# Reading a minibinder interface on a pectinesterase inhibitor domain

The target was a pectinesterase inhibitor domain-containing protein from flowering plants (Mesangiospermae), or possibly just one domain of it. Its site was a largely hydrophobic surface formed by neighboring helices and bordered by charged side chains.

Target sequence: MKGLKKKESQVVKDCLDNMGDSVDQLSKSILELGNMRNGNSASFLWHMSNVQTWVSAALTDESTCVDGFADHALDGKVKAAIRGRVVYVAQVTSNALALVNNFATRRN

Starting binder, 73 residues: DEIEEAFEEMEKAMAQARKKWREAKKSNNDYDQAIVALKMAKFYFFFLRAIEEEIRRRRRRRRRRRRRRRRRR

Here is the predicted structure of the unmutated complex.
Amino acid sequence: MKGLKKKESQVVKDCLDNMGDSVDQLSKSILELGNMRNGNSASFLWHMSNVQTWVSAALTDESTCVDGFADHALDGKVKAAIRGRVVYVAQVTSNALALVNNFATRRN
Amino acid sequence: DEIEEAFEEMEKAMAQARKKWREAKKSNNDYDQAIVALKMAKFYFFFLRAIEEEIRRRRRRRRRRRRRRRRRR
Repeated sequence: MKGLKKKESQVVKDCLDNMGDSVDQLSKSILELGNMRNGNSASFLWHMSNVQTWVSAALTDESTCVDGFADHALDGKVKAAIRGRVVYVAQVTSNALALVNNFATRRN
Repeated sequence: DEIEEAFEEMEKAMAQARKKWREAKKSNNDYDQAIVALKMAKFYFFFLRAIEEEIRRRRRRRRRRRRRRRRRR
């Protein structure tokens, strides 16, 4: 069992990496979607495909972090609080993806 | 205690984002709502990452103190 402490540290590190990745993907999505308000109709499908891809990737990163916490008994109420908030934000991200999909479909 | 303060600050910062979400809902506009939802998610993960990194930094400081105490006996 000498790897137990190493395993817990790796779960935290992986989740930090996934959170950073998610922030990056969401940042690109926000910027790209913001440009669509004043955007060019000729490239709309390409840009919306990028947004959908990046939001989906962010949701995957978030879900991976949630699954990592669920698979391991993590000590401390702080880690449980982080897990609960990651679950909540994954739900918000899923809602955002649905809204993005609706916008993409409604645009002529 | 310091970590609880960080969570409280995060929730205060998120209150502004929730207010913008309520305003976007008044427009009933998928584009506006998507933008606000994405921003909410981004800021939540930004703050959660910062809190988790601080926890990790504190563990490293404790290990350094334990090594020094072992060397002194």

All structures and binding outcomes here were computed predictions, and none was measured.

The binder's second helix made most of the contacts. Its beginning lay against target Leu33, Leu99 and Phe103, its middle crossed target Ile30 and Val89, and its later turns reached target Leu16 and Ile82. The first helix added contacts around target Arg85. Each mutant was a change to the running best, initially the starting binder.

## Along the helical interface

As far as predicted binding went, glutamine in place of Arg56 was beneficial. This second-helix arginine had only grazed target Val12, Lys13 and Leu16, and glutamine made no persistent contact. Removing a positive charge near target Lys13 may have helped, though no new interaction explained the gain. The mutant became the running best.

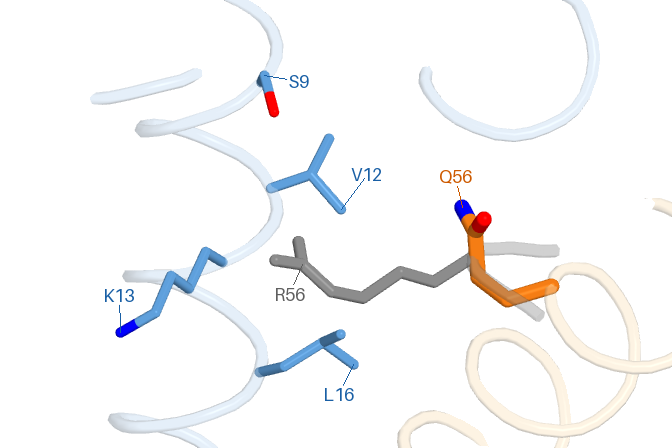
Glutamine in place of Arg56 near target Ser9, Val12, Lys13 and Leu16, with the old side chain gray, the new one orange and target residues blue. Throughout, dashed lines are the polar contacts of just the one model drawn; a bond that most other predictions lack is treated as absent in the text.

Introducing alanine in place of Glu4, tyrosine in place of Phe7 and isoleucine in place of Leu38 brought a steep decline in predicted binding. Binder Glu4 had no regular partner, but Phe7 had rested against target Ala81, Ile82 and Arg85, and binder Leu38 against target Ile30, Val55 and Ala96. An added hydroxyl or a branch nearer the backbone could have spoiled either fit. The mutant could not be placed reliably, so the cause stayed open, and it was dropped.

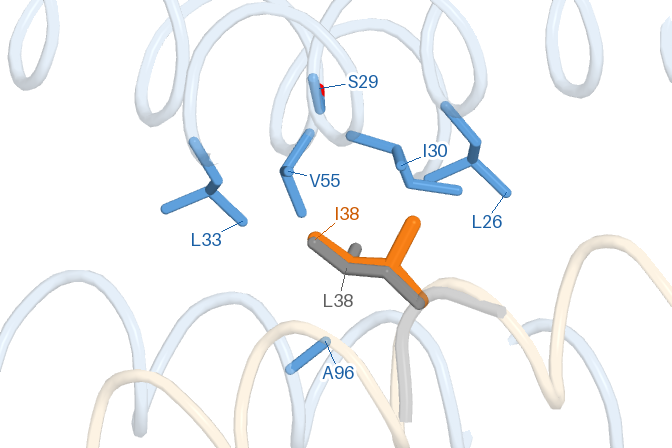
Isoleucine in place of Leu38, with target Ile30, Val55 and Ala96 among its neighbors.

## The beginning of the second helix

In sum, isoleucine in place of Ala34 was a large predicted setback. The alanine had lightly brushed target Leu33, Ala96, Leu99 and Val100, surroundings that should suit a hydrophobic residue. Yet no dependable binding arrangement emerged, which suggested too little room for a branched side chain.

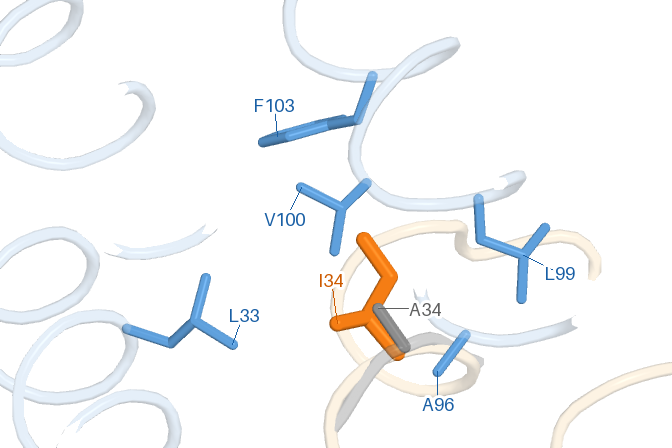
Isoleucine in place of Ala34 beside target Leu33, Ala96, Leu99, Val100 and Phe103.

I'd call tyrosine in place of Arg18, with arginine in place of Ala34, a heavy loser for predicted binding. Binder Arg18, on the first helix, had made no lasting contact, so I suspected the long, charged side chain at position 34, facing a hydrophobic patch. The complex was too uncertain to confirm that.

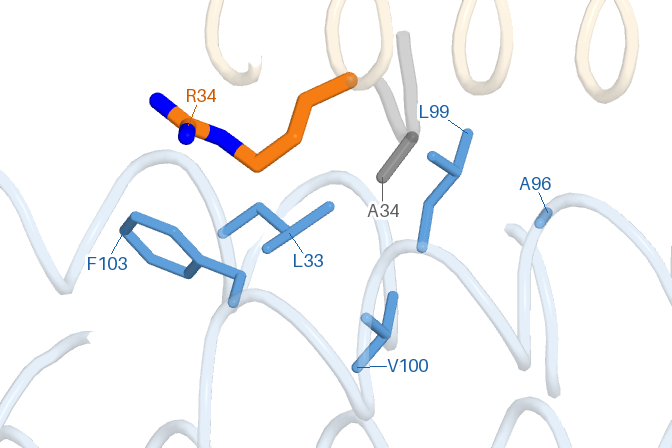
Arginine in place of Ala34 near target Leu33, Leu99 and Phe103.

When the binder carried tyrosine in place of Phe7 and asparagine in place of Ala34, its predicted affinity fell sharply, again without a trustworthy complex. Both substitutions added polar groups at nonpolar contacts, near target Ile82 and Leu99 respectively. Their effects could not be separated, and the running best kept Phe7 and Ala34.

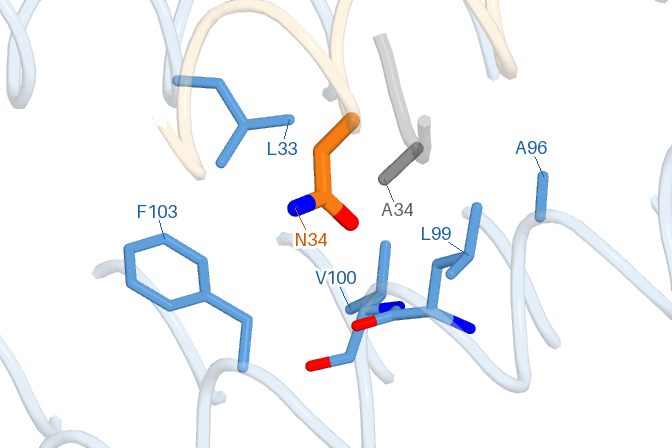
Asparagine in place of Ala34 near target Ala96, Leu99 and Val100.

## The central face and its flanks

It seemed that methionine in place of Leu38, lysine in place of Ala41 and leucine in place of Glu52 were together highly unfavorable to modelled binding. Binder Ala41 had sat just within reach of target Leu26, Val89, Val92 and Thr93, where lysine would probably have buried a charge. However, the contacts of binder Leu38 around target Val55, and of binder Glu52 with target Val12, Leu16 and Ile82, were also at stake. No reliable structure showed which mattered.

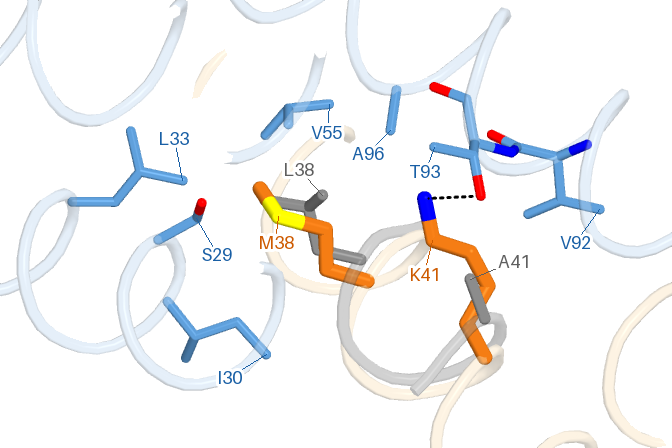
Methionine in place of Leu38 and lysine in place of Ala41, near target Ile30, Val55, Val92 and Thr93.

For predicted binding, methionine in place of Phe7 with alanine in place of Glu11 was strongly detrimental. Both original first-helix residues had engaged target Arg85, one with its ring and the other through a salt bridge. Changing both may have loosened that flank, although the mutant's placement was too uncertain to tell.

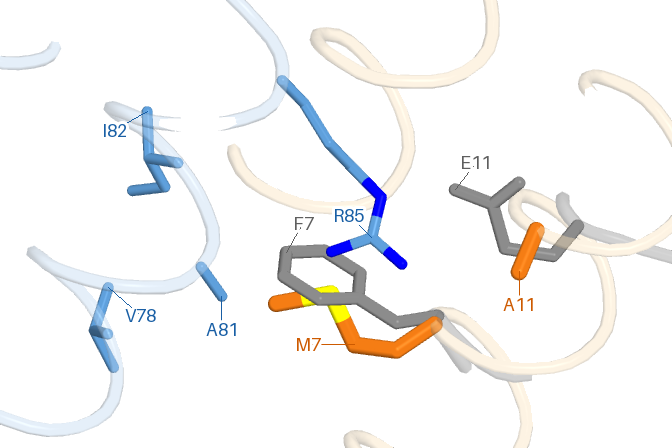
Methionine in place of Phe7 and alanine in place of Glu11, with target Val78, Ala81, Ile82 and Arg85.

Putting valine in place of Lys39 gave a large decline in computed binding. The lysine had leaned on target Ile30, and the mutant had no well-defined position on the target. Valine is shorter, uncharged and less comfortable in a helix, any of which might have contributed.

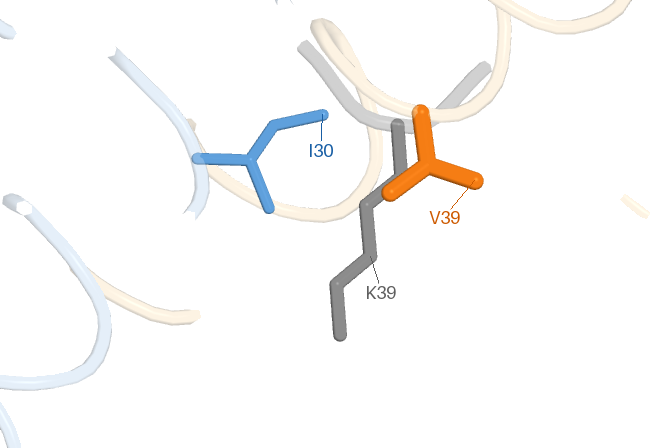
Valine in place of Lys39 beside target Ile30.

The verdict on glutamate in place of both Arg18 and Arg49 was a major predicted setback. Binder Arg49 had touched target Gly20, while binder Arg18 had no stable partner. Such sparse contacts did not explain why a credible complex was lost, though the double charge reversal may have upset the electrostatics.

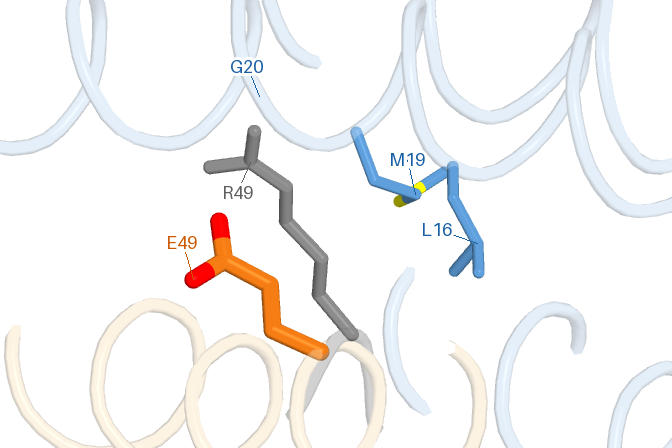
Glutamate in place of Arg49, with target Leu16, Met19 and Gly20.

## The tail and the second helix

I'd call proline in place of Arg71 neutral for predicted binding. Neither residue engaged the target from this terminal loop, where proline presumably had little helix to disrupt. The running best, still carrying only the Gln56 substitution, stayed as it was.

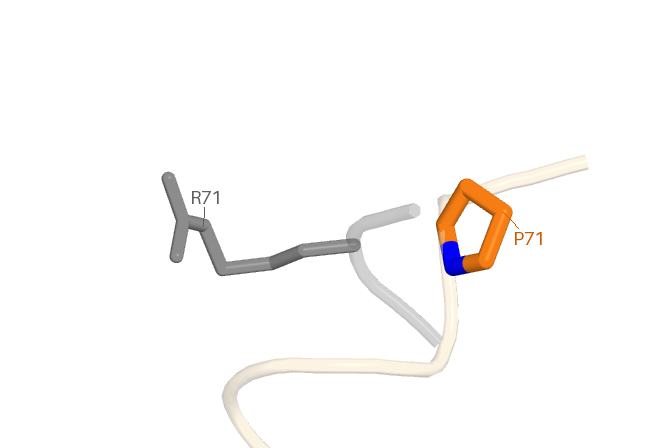
Proline in place of Arg71, with the old binder overlaid on the new pose and no target residue near enough to draw.

With glutamine in place of Ala34, the binder's expected affinity fell a long way. Glutamine did press against target Leu33, Leu99, Val100 and Phe103, and some contacts appeared elsewhere. But binder Tyr31 lost its hydrogen bond to the backbone of target Leu33, binder Asp30 left target Leu99, and binder Ile3 left target Val78. I inferred that the extra bulk shifted the helix, consistent with every larger residue tried here faring badly.

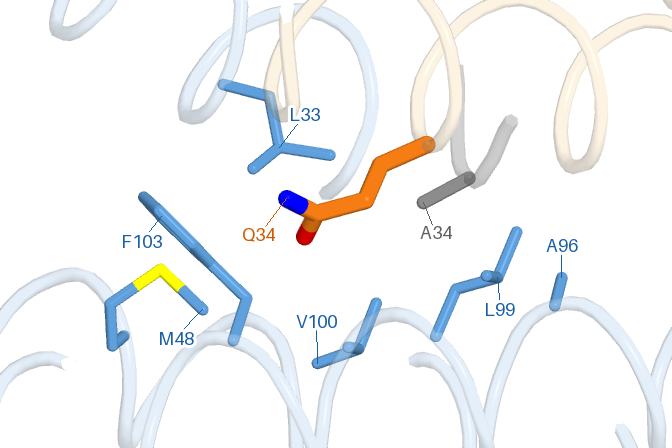
Glutamine in place of Ala34 among target Leu33, Met48, Leu99, Val100 and Phe103.

Leucine in place of Ala37, arginine in place of Lys42 and leucine in place of Phe45 appeared favorable to predicted binding. Binder Ala37 had reached only target Ala96, whereas leucine also covered target Val92 and Asn95. Binder Arg42 stayed against target Leu26, Ser27 and Ile30, without lysine's contact with Val23 or hydrogen bond to Ser27. Binder Leu45 kept target Glu62 and Val89 and exchanged Val86 for Met19.

Elsewhere, binder Met14 and Arg18 picked up target Tyr88, the latter by a hydrogen bond, while a few outlying contacts lapsed. Fuller hydrophobic coverage at position 37 was a plausible explanation, but no substitution was isolated. All three entered the running best.

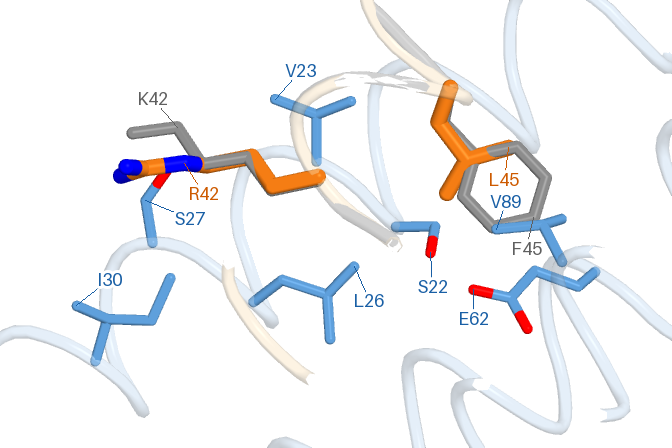
Leucine in place of Phe45 and arginine in place of Lys42, near target Leu26, Ser27, Ile30, Glu62 and Val89.

## Polar contacts around the hydrophobic core

As far as modelled binding went, tyrosine in place of Glu11 with methionine in place of Leu45 was neutral. Tyrosine gave up the salt bridge to target Arg85, while methionine retained target Met19, Glu62 and Val89 and added Val23. Either the salt bridge mattered little or new packing offset its loss. Neither substitution was kept.

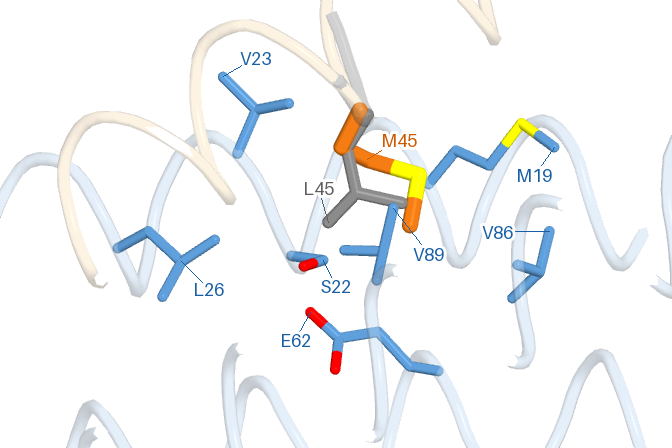
Methionine in place of Leu45, near target Met19, Val23, Glu62 and Val89.

Introducing arginine in place of Gln33, glutamate in place of Leu38 and alanine in place of Glu52 produced a severe decline in predicted binding, and the binder docked differently. Its position 33 moved from target Leu99 to Leu16 and a salt bridge with Asp17. Binder Glu38 paired with target Arg85, far from leucine's former seat, and binder Ala52 landed on target Phe103. A charge was probably unwelcome in that hydrophobic seat, and the new salt bridges did not rescue the combination.

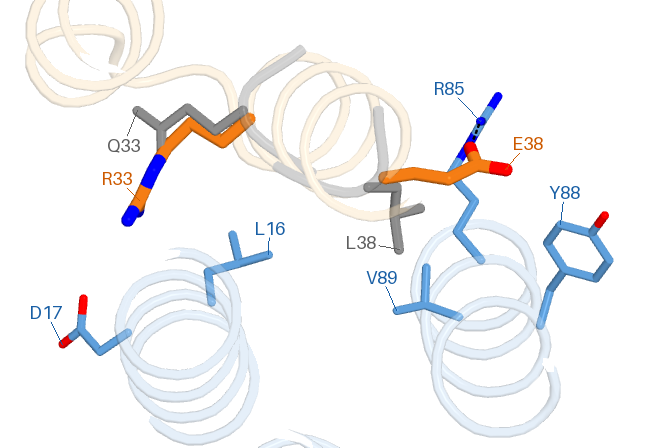
Glutamate in place of Leu38 and arginine in place of Gln33, with the old binder overlaid on the new pose, near target Leu16, Asp17, Arg85 and Val89.

In short, leucine in place of Arg18 was a neutral change in the prediction. The hydrogen bond to target Tyr88 gave way to a glancing contact, suggesting that the bond contributed little. Arginine stayed in the running best.

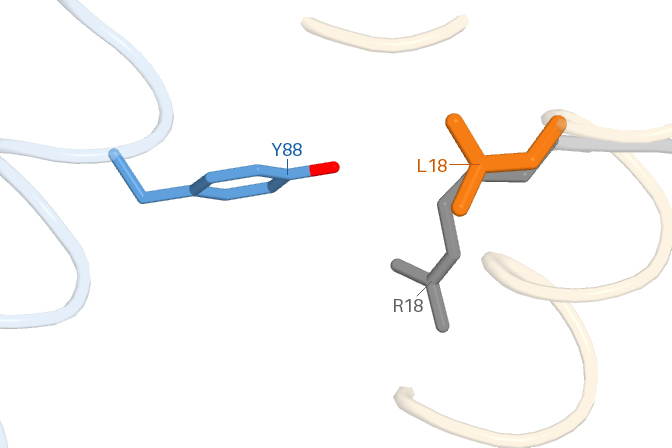
Leucine in place of Arg18 beside target Tyr88.

## The later turns and the interface edges

I'd call isoleucine in place of Trp21, with methionine in place of Arg49, a big loser for computed binding. Binder Trp21 had only skimmed target Leu99, and isoleucine lost even that. Methionine preserved the packing against target Leu16, Met19 and Gly20 but could not donate arginine's hydrogen bond to the Leu16 backbone. That bond may have mattered, or tryptophan may have supported the binder's own fold.

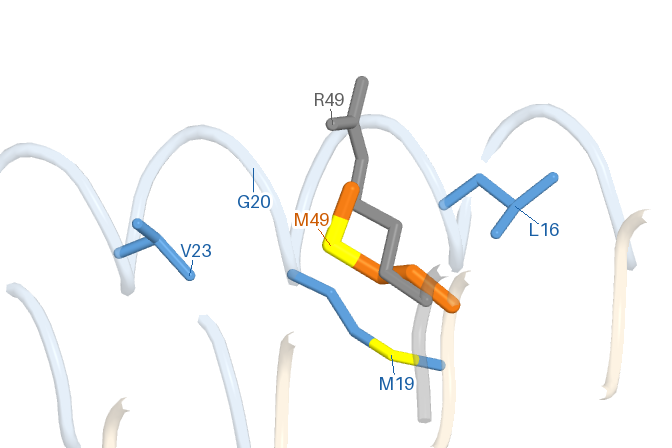
Methionine in place of Arg49, with target Leu16, Met19, Gly20 and Val23.

Once the binder carried methionine in place of Gln33 and isoleucine in place of Glu52, its predicted affinity rose. Methionine kept the contact with target Leu99, and isoleucine added target Met19 to Leu16 and Ile82. Both replaced polar groups lying against hydrophobic surface, a likely benefit that I could not apportion. Binder Arg42 also gained a hydrogen bond to target Ser27, while binder Met14 and Arg18 released target Tyr88. This mutant became the running best.

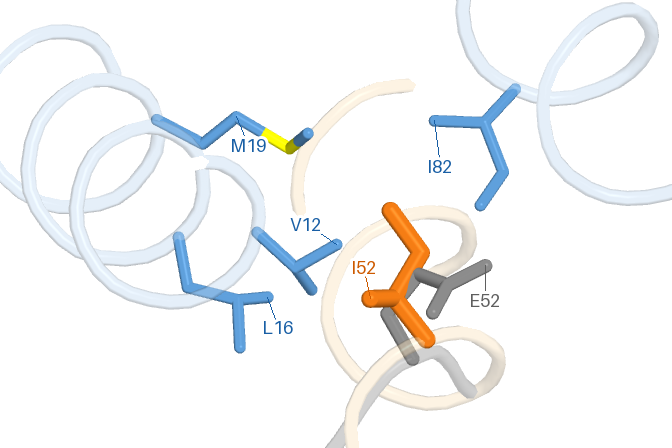
Isoleucine in place of Glu52, with target Val12, Leu16, Met19 and Ile82.

It seemed that arginine in place of Lys39, histidine in place of Tyr44 and histidine in place of Arg59 were unfavorable to predicted binding. Binder Arg39 still met target Ile30, and position 59 lost only a faint contact with target Glu8. The smaller ring of binder His44 held target Tyr88 and Val89 but no longer reached Arg85. That was a possible cause, though not an isolated one, and the mutant was dropped.

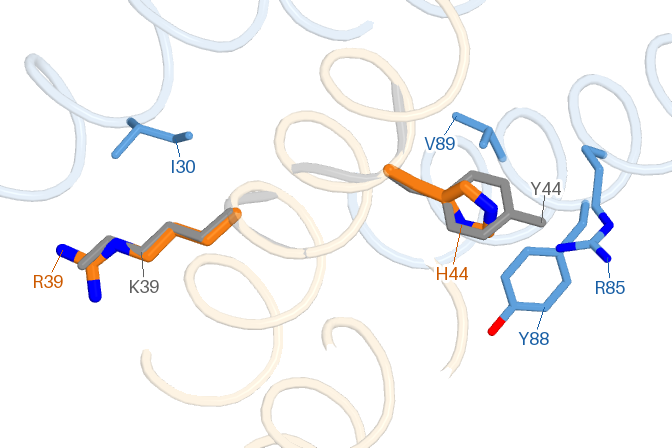
Histidine in place of Tyr44 and arginine in place of Lys39, with target Ile30, Arg85, Tyr88 and Val89.

## The whole interface

The best design overall carried Met33, Leu37, Arg42, Leu45, Ile52 and Gln56. It was predicted to bind far better than the start, with a confidently modelled interface.

Final sequence: DEIEEAFEEMEKAMAQARKKWREAKKSNNDYDMAIVLLKMARFYLFFLRAIIEEIQRRRRRRRRRRRRRRRRR

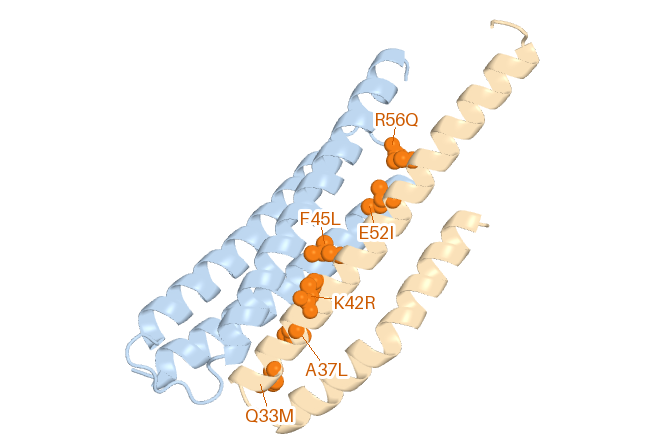
The final complex, with the target pale blue, the binder pale orange and side chains that differ from the start as orange spheres.

The predictions favored a continuous hydrophobic face on the binder's second helix. Binder Met33, Leu37 and Leu38 covered the region from target Leu99 to Ile30, while binder Tyr44, Leu45, Leu48 and Ile52 continued past target Val89 to Met19 and Leu16. Methionine also appeared acceptable at position 45. Around this face, binder Phe7 lay against target Arg85, binder Tyr31 and Arg42 supplied hydrogen bonds, and the untested binder Asp30 and Asp32 formed salt bridges to target Arg106 and Arg37.

The clearest things to avoid on the binder were larger side chains at Ala34 and valine at Lys39. Less directly, the combined mutants favored keeping Phe7, Trp21, Leu38, Ala41, Tyr44 and Arg49, and keeping charge out of positions 38 and 41. Glutamine was preferred to arginine at position 56, while positions 18 and 71 showed some tolerance. Overall, the predictions favored nonpolar side chains against the target's nonpolar surface, with alanine where the helices seemed to approach most closely.